The binder covers a helix and its neighbouring loops on a Streptomyces polymorphic toxin type 27 domain-containing protein. Small, nonpolar side chains on this surface offer room for close packing, with charged groups nearby.

Target sequence: MLAGDTPVLVHNSGGCPTDVALGTRKHGLRDFADGKGYTHYLDSDIWEAQVRAAAHNPNVRLHVRLDGFSGSNPSEQFASAYKNGSGGNWFATEREMYHVGKAVRVGDRSWDSITFYRGGAEVKVPMPGFLSGG

Starting minibinder, 75 residues: MSERELAEAFVRAVKRSPDGALRWVRRTYPASASDMFFLSSKVMYVKRKGYVTRQDRRDLMKLFIAVRRRGGRKQ

Backbone model:
Amino acid sequence: MLAGDTPVLVHNSGGCPTDVALGTRKHGLRDFADGKGYTHYLDSDIWEAQVRAAAHNPNVRLHVRLDGFSGSNPSEQFASAYKNGSGGNWFATEREMYHVGKAVRVGDRSWDSITFYRGGAEVKVPMPGFLSGG
Amino acid sequence: MSERELAEAFVRAVKRSPDGALRWVRRTYPASASDMFFLSSKVMYVKRKGYVTRQDRRDLMKLFIAVRRRGGRKQ
Repeated sequence: MLAGDTPVLVHNSGGCPTDVALGTRKHGLRDFADGKGYTHYLDSDIWEAQVRAAAHNPNVRLHVRLDGFSGSNPSEQFASAYKNGSGGNWFATEREMYHVGKAVRVGDRSWDSITFYRGGAEVKVPMPGFLSGG
Repeated sequence: MSERELAEAFVRAVKRSPDGALRWVRRTYPASASDMFFLSSKVMYVKRKGYVTRQDRRDLMKLFIAVRRRGGRKQ
């Protein structure tokens, strides 16, 4: 009788990844993504191509887990990762944030299609001003 | 034809007609929905901006190869 007795759509192996989780392997991204049924790239040898494709697809919702990012608050965590990911020396997660921010900057993605998390809870991250107009 | 040559042909097809290239892939390979989703996402991105960079070419080739390897060939 609880609301979960609707026939379960089996999560298609190879189903459309309308929800994509991004974040750091060492800080629980896999368990977070698996628990929610979100797509992740932890085992992919083509992860950056997949992240670029997803970031620029407005029909994909992005779920960014900030756990383990440098920074004293969620806004600093995103901004620092974006800046580092835009340069020549980055960790993979920072590169992910660069691609997410670039997609917003060029108008391919609204900021509101990105949900940020810390410790499994949603957190507010205002759209950084540096993503406006380029 | 080698896998690399097929991937290069796919990139040329995308440059000529993004929608045509996707129709060809869907017709030719029984790709998983996930692999096809990423490939189509990239092709639509290229279509929207109207040009293919060196990085876009590399991405298109990698995503196409994933579709081909995991899907095999249709009869």

All structures and binding effects described here come from computational predictions, and none is measured.

The binder meets the target with its third and fourth helices. Each candidate alters the parent, meaning the best design so far, and its replacements carry forward only if it becomes the new parent.

## Candidate 1: S34Q and D59F

With S34Q and D59F, predicted binding is much weaker. Binder Ser34 has no steady target contact, but Asp59, on helix 4, rests against target Ala49 and forms a salt bridge with Arg52. Phenylalanine cannot supply that negative charge, which may explain why no reliable binding position emerges.

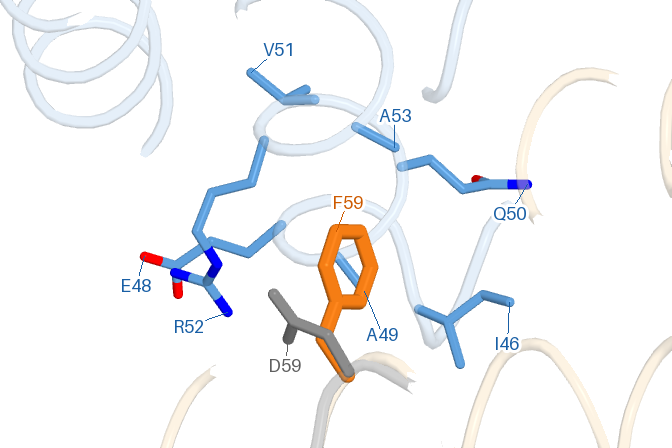
D59F overlaid on the parent's pose near target Ala49 and Arg52, with the old side chain gray, the new one orange and target residues blue. Here and below, any dashes link polar atoms that lie close in one sampled model; the description keeps to bonds found in a majority of the models.

## Candidate 2: F38H and D59E

Combining F38H with D59E is predicted to be severely damaging. The parent's Phe38, on helix 3, sits against target Tyr41 and Gln50. Histidine is smaller and more polar, while glutamate extends the charge facing target Arg52. Either could spoil the fit, though the new contacts are uncertain.

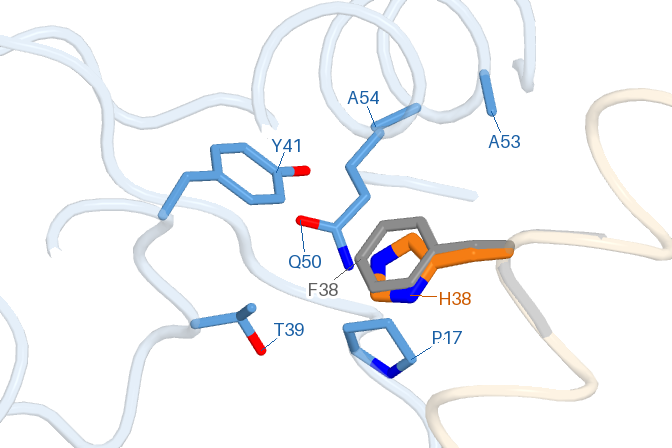
F38H on the parent's pose, beside target Tyr41 and Gln50.

## Candidate 3: F37N and R48H

The candidate carrying F37N and R48H is expected to be a far weaker binder. On helix 3, Phe37 covers target Cys16, Pro17 and Val60, while binder Arg48 hydrogen-bonds to the target's His56 backbone and pairs with its Asp108. Asparagine lacks the hydrophobic ring, and histidine is short and mostly uncharged, so both anchors may suffer. No dependable pose is found.

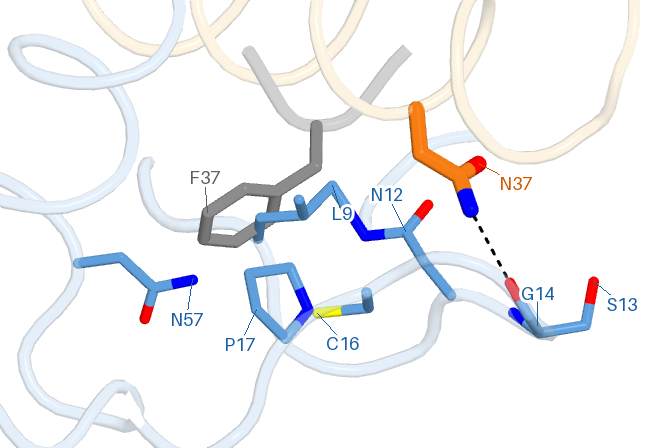
F37N with target Cys16, Pro17 and Asn57.

## Candidate 4: R48S and D59Y

The modelled interaction gets much weaker with R48S and D59Y. These neutral residues cannot reproduce the parent's salt bridges to target Asp108 and Arg52, a plausible reason why the binder can no longer be placed reliably.

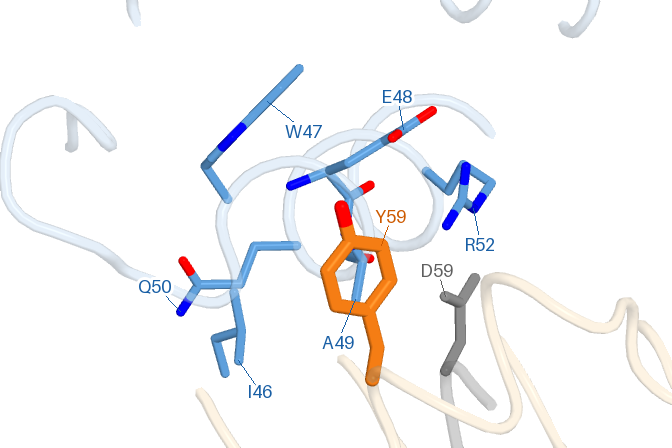
D59Y on the parent's pose, near target Ala49 and Arg52.

## Candidate 5: R48A and K62N

The pair R48A and K62N is predicted to be strongly deleterious. Alanine removes the group that reaches target His56 and Asp108. Asparagine shortens binder Lys62, which lies against target Ile46 from helix 4. Both losses could matter, but the resulting structure is too uncertain to show them.

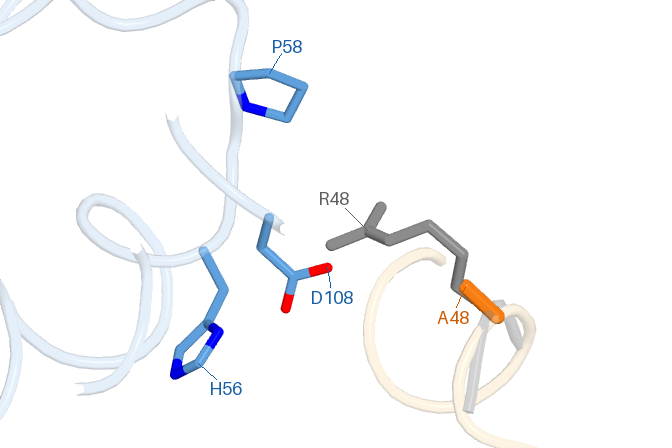
R48A on the parent's pose, with target His56, Pro58 and Asp108.

## Candidate 6: S32T and D59E

After S32T and D59E, predicted binding is far weaker. Both replacements are conservative, and binder Ser32 sits in a loop without steady target contact, yet no convincing pose remains. Glutamate's extra carbon may misalign the salt bridge to target Arg52, although threonine could also disturb the loop.

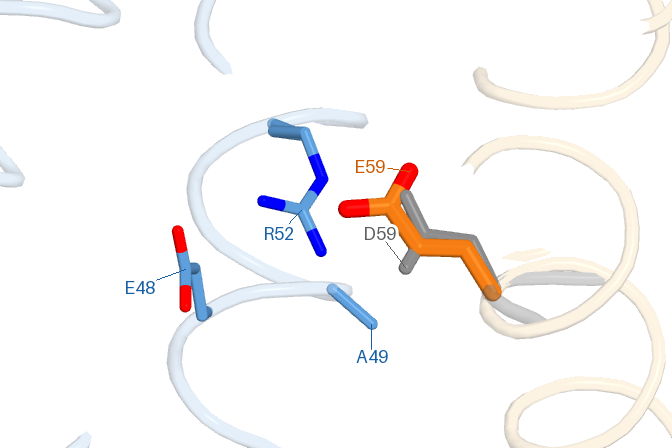
D59E on the parent's pose, beside target Glu48, Ala49 and Arg52.

## Candidate 7: R48K and D59W

Making R48K and D59W together is predicted to be highly damaging. Lysine keeps the charge facing target Asp108 but lacks arginine's broad hydrogen-bonding tip, and tryptophan puts an uncharged ring where target Arg52 had an acidic partner. Either may be responsible, and the binder's placement is unresolved.

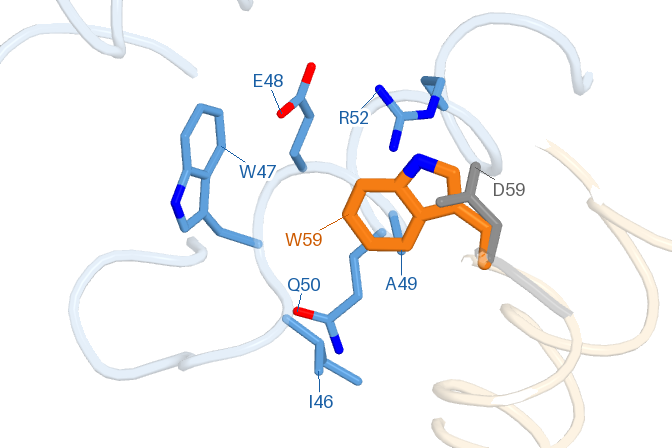
D59W on the parent's pose, near target Ile46, Ala49 and Arg52.

## Candidate 8: S32A and L63Y

With S32A and L63Y, the modelled interaction gets weaker. Binder position 32 still has no steady contact. On helix 4, Leu63 touches target Ala49, whereas Tyr63 meets target Ile46 in a shifted pose. Binder Asp35 gains a hydrogen bond to target Gln50, and binder Phe37 reaches target Ala54. The larger ring may force a poorer overall fit despite these additions.

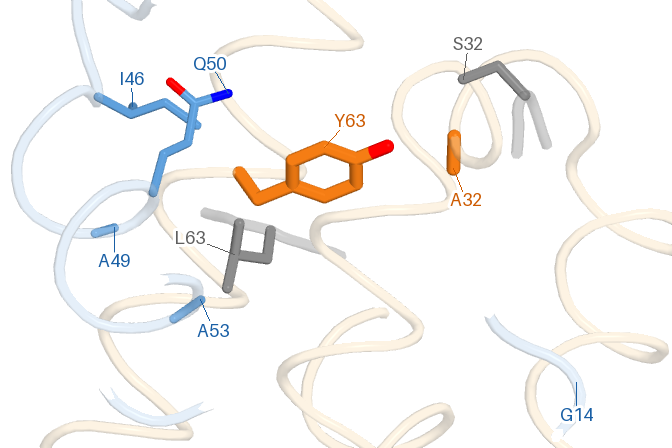
L63Y and S32A, with target Gly14, Ile46, Ala49 and Gln50.

## Candidate 9: R48Y and D59L

The design with R48Y and D59L is expected to be a much weaker binder. Leucine roughly matches aspartate's shape, and tyrosine can hydrogen-bond, but neither offers a charge to target Arg52 or Asp108. That may account for the lack of a trustworthy pose.

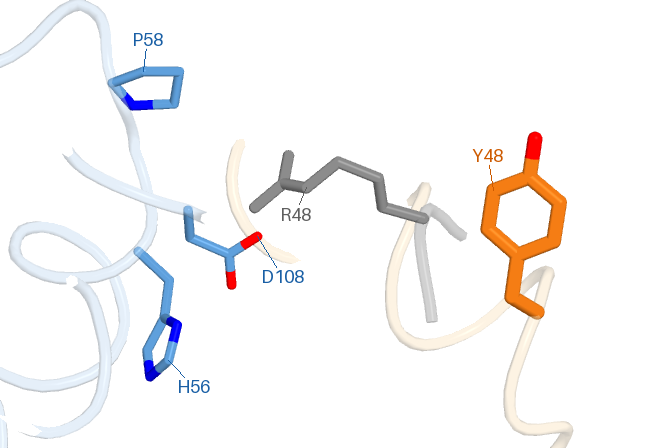
R48Y on the parent's pose, near target His56, Pro58 and Asp108.

## Candidate 10: F37Y and R48K

Predicted binding is much weaker with F37Y and R48K. Tyrosine adds a hydroxyl to the ring covering target Cys16, Pro17 and Val60, where a polar group may be costly to bury. Lysine may struggle to engage target His56 and Asp108 together. Without a reliable pose, both explanations remain tentative.

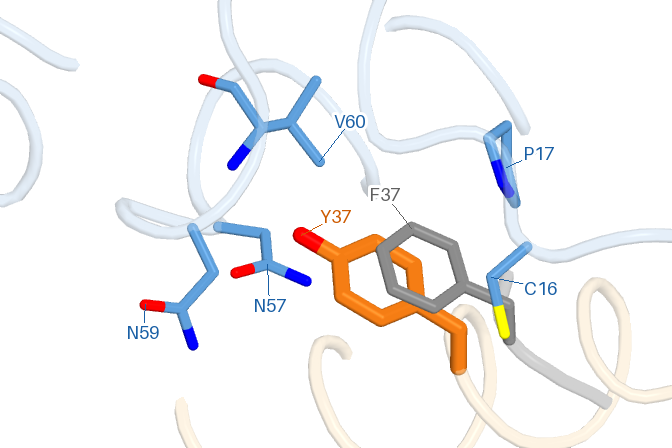
F37Y on the parent's pose, beside target Cys16, Pro17 and Val60.

## Candidate 11: F38L and A66G

The combination of F38L and A66G is predicted to be severely deleterious. Leucine stays hydrophobic but gives up the flat ring against target Tyr41 and Gln50. Binder Ala66 only grazes target Ile46, though glycine could loosen helix 4. The new arrangement is uncertain, and so is the cause.

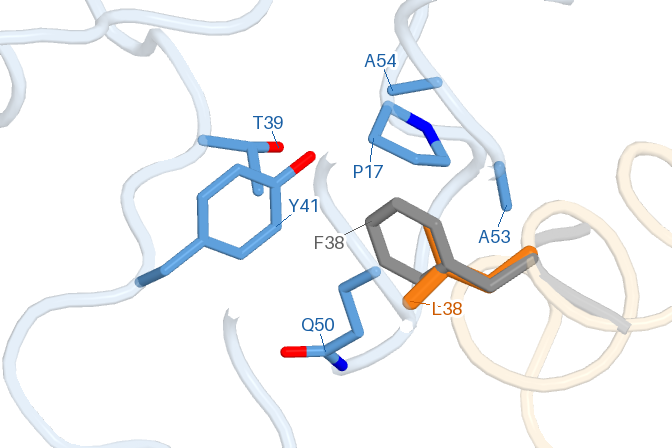
F38L on the parent's pose, near target Tyr41, Gln50 and Ala53.

## Candidate 12: S34T and S41W

With S34T and S41W, the modelled interaction gets far weaker. Unlike binder Ser34, Ser41 fits closely against the target, touching its Ala53 and hydrogen-bonding to its Asn57. Tryptophan is probably too large for this spot on helix 3, and the binder finds no clear position.

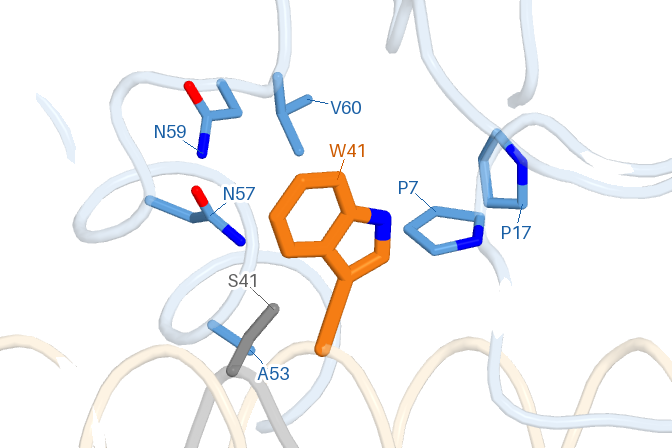
S41W with target Ala53, Asn57 and Val60.

## Candidate 13: S34D and K62F

Pairing S34D with K62F is predicted to be very damaging. The pose shifts, but binder position 34 still lacks a steady contact, and Phe62 touches target Ile46 as lysine does in the parent. These contacts do not explain the large loss.

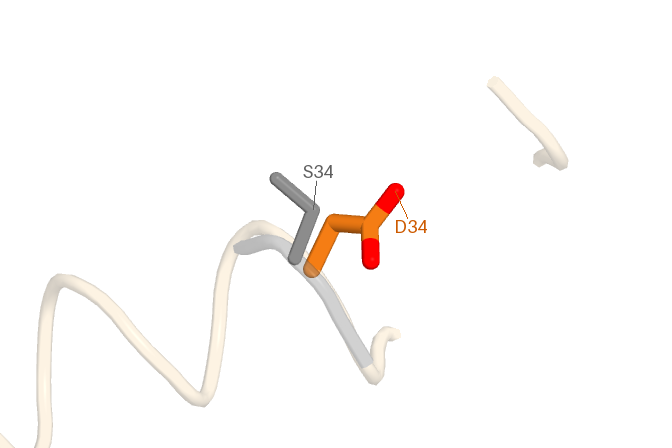
S34D with the parent overlaid on the new pose, and no target residue close enough to draw.

## Candidate 14: A33Y and R48H

With A33Y and R48H, the design is expected to be a far weaker binder. Binder Ala33, at the start of helix 3, just brushes target Gly14 and Gly15. Tyrosine might crowd that loop, while histidine probably falls short of target His56 and Asp108. The complex cannot be modelled with confidence.

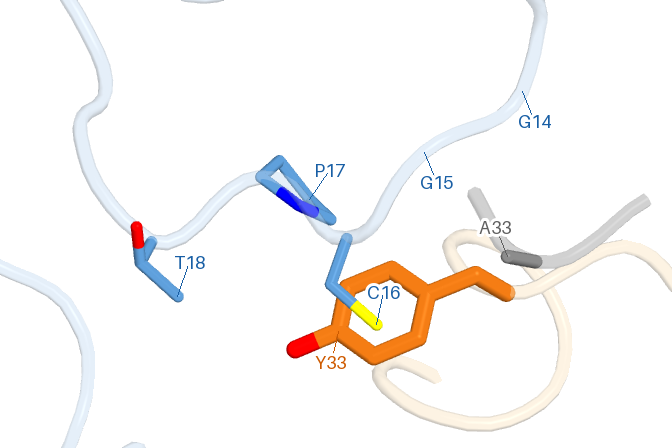
A33Y on the parent's pose, beside target Gly14, Gly15 and Cys16.

## Candidate 15: A31P and A33P

With A31P and A33P, predicted binding is stronger. The pose shifts, but neither proline makes a steady target contact, so direct contacts do not explain the gain. Proline restricts the backbone and may stiffen the binder where its loop enters helix 3. This candidate becomes the parent, keeping both replacements.

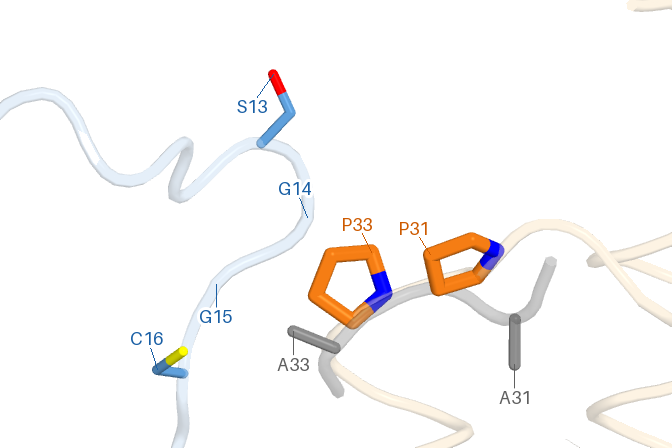
A31P and A33P, with target Ser13, Gly14, Gly15 and Cys16.

## Candidate 16: P30N and K42Y

Adding P30N and K42Y is predicted to be beneficial. Binder loop position 30 has no steady contact before or after. On helix 3, Lys42 holds a positive charge near target Arg52, whereas Tyr42 hydrogen-bonds to that arginine and lies against both it and Ala53. Exchanging repulsion for a complementary fit probably helps, though P30N may contribute.

Elsewhere, binder Pro33 now touches target Gly15, and binder Phe38 reaches target Ala53. Target Arg52 gains a salt bridge with binder Asp56 and loses its contact with binder Gln55. Both replacements are kept.

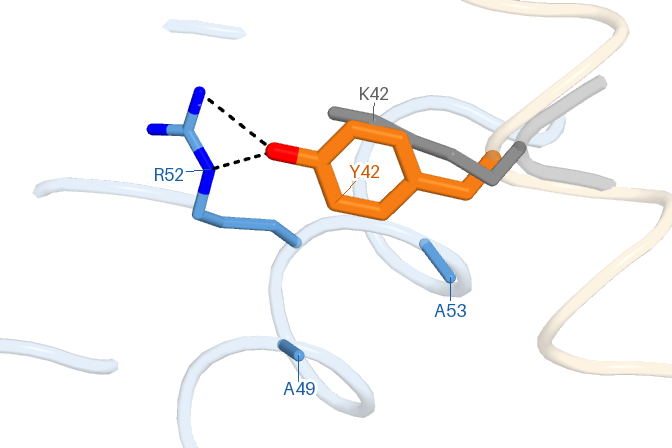
K42Y with target Ala49, Arg52 and Ala53.

## What the predictions favor

The best design is candidate 16, carrying P30N, A31P, A33P and K42Y. Its interface is confidently modelled, and its predicted binding is much stronger than the starting design's.

Final sequence: MSERELAEAFVRAVKRSPDGALRWVRRTYNPSPSDMFFLSSYVMYVKRKGYVTRQDRRDLMKLFIAVRRRGGRKQ

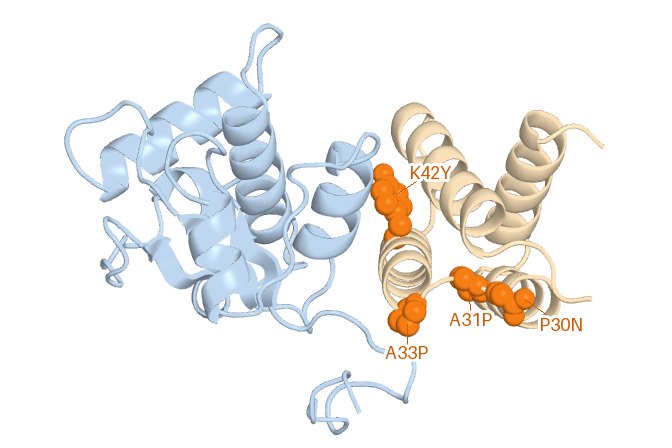
The final complex, with the target pale blue, the binder pale orange and side chains that differ from the start as orange spheres.

Because replacements come in pairs, individual preferences are inferred. Along binder helix 3, the predictions favor phenylalanine at 37 for the target's Cys16, Pro17 and Val60 patch, and at 38 for its Tyr41, Gln50 and Ala53. Position 41 suits a small hydrogen-bonding residue facing target Asn57, and 48 suits arginine reaching target His56 and Asp108. Binder Tyr45 also rests on that histidine, but is never varied.

Around target Arg52, the favored binder offers Tyr42 and the acidic Asp56 and Asp59. Its Lys62 and Leu63 cover target Ile46 and Ala49, while prolines at 31 and 33 may steady the entry to helix 3.

The predictions argue against a positive charge beside target Arg52, bulk at binder positions 41 and 63, and more polar residues at 37 and 38. They also favor leaving binder Arg48 and Asp59 intact: every candidate that replaces either has much weaker predicted binding, even when the charge is preserved.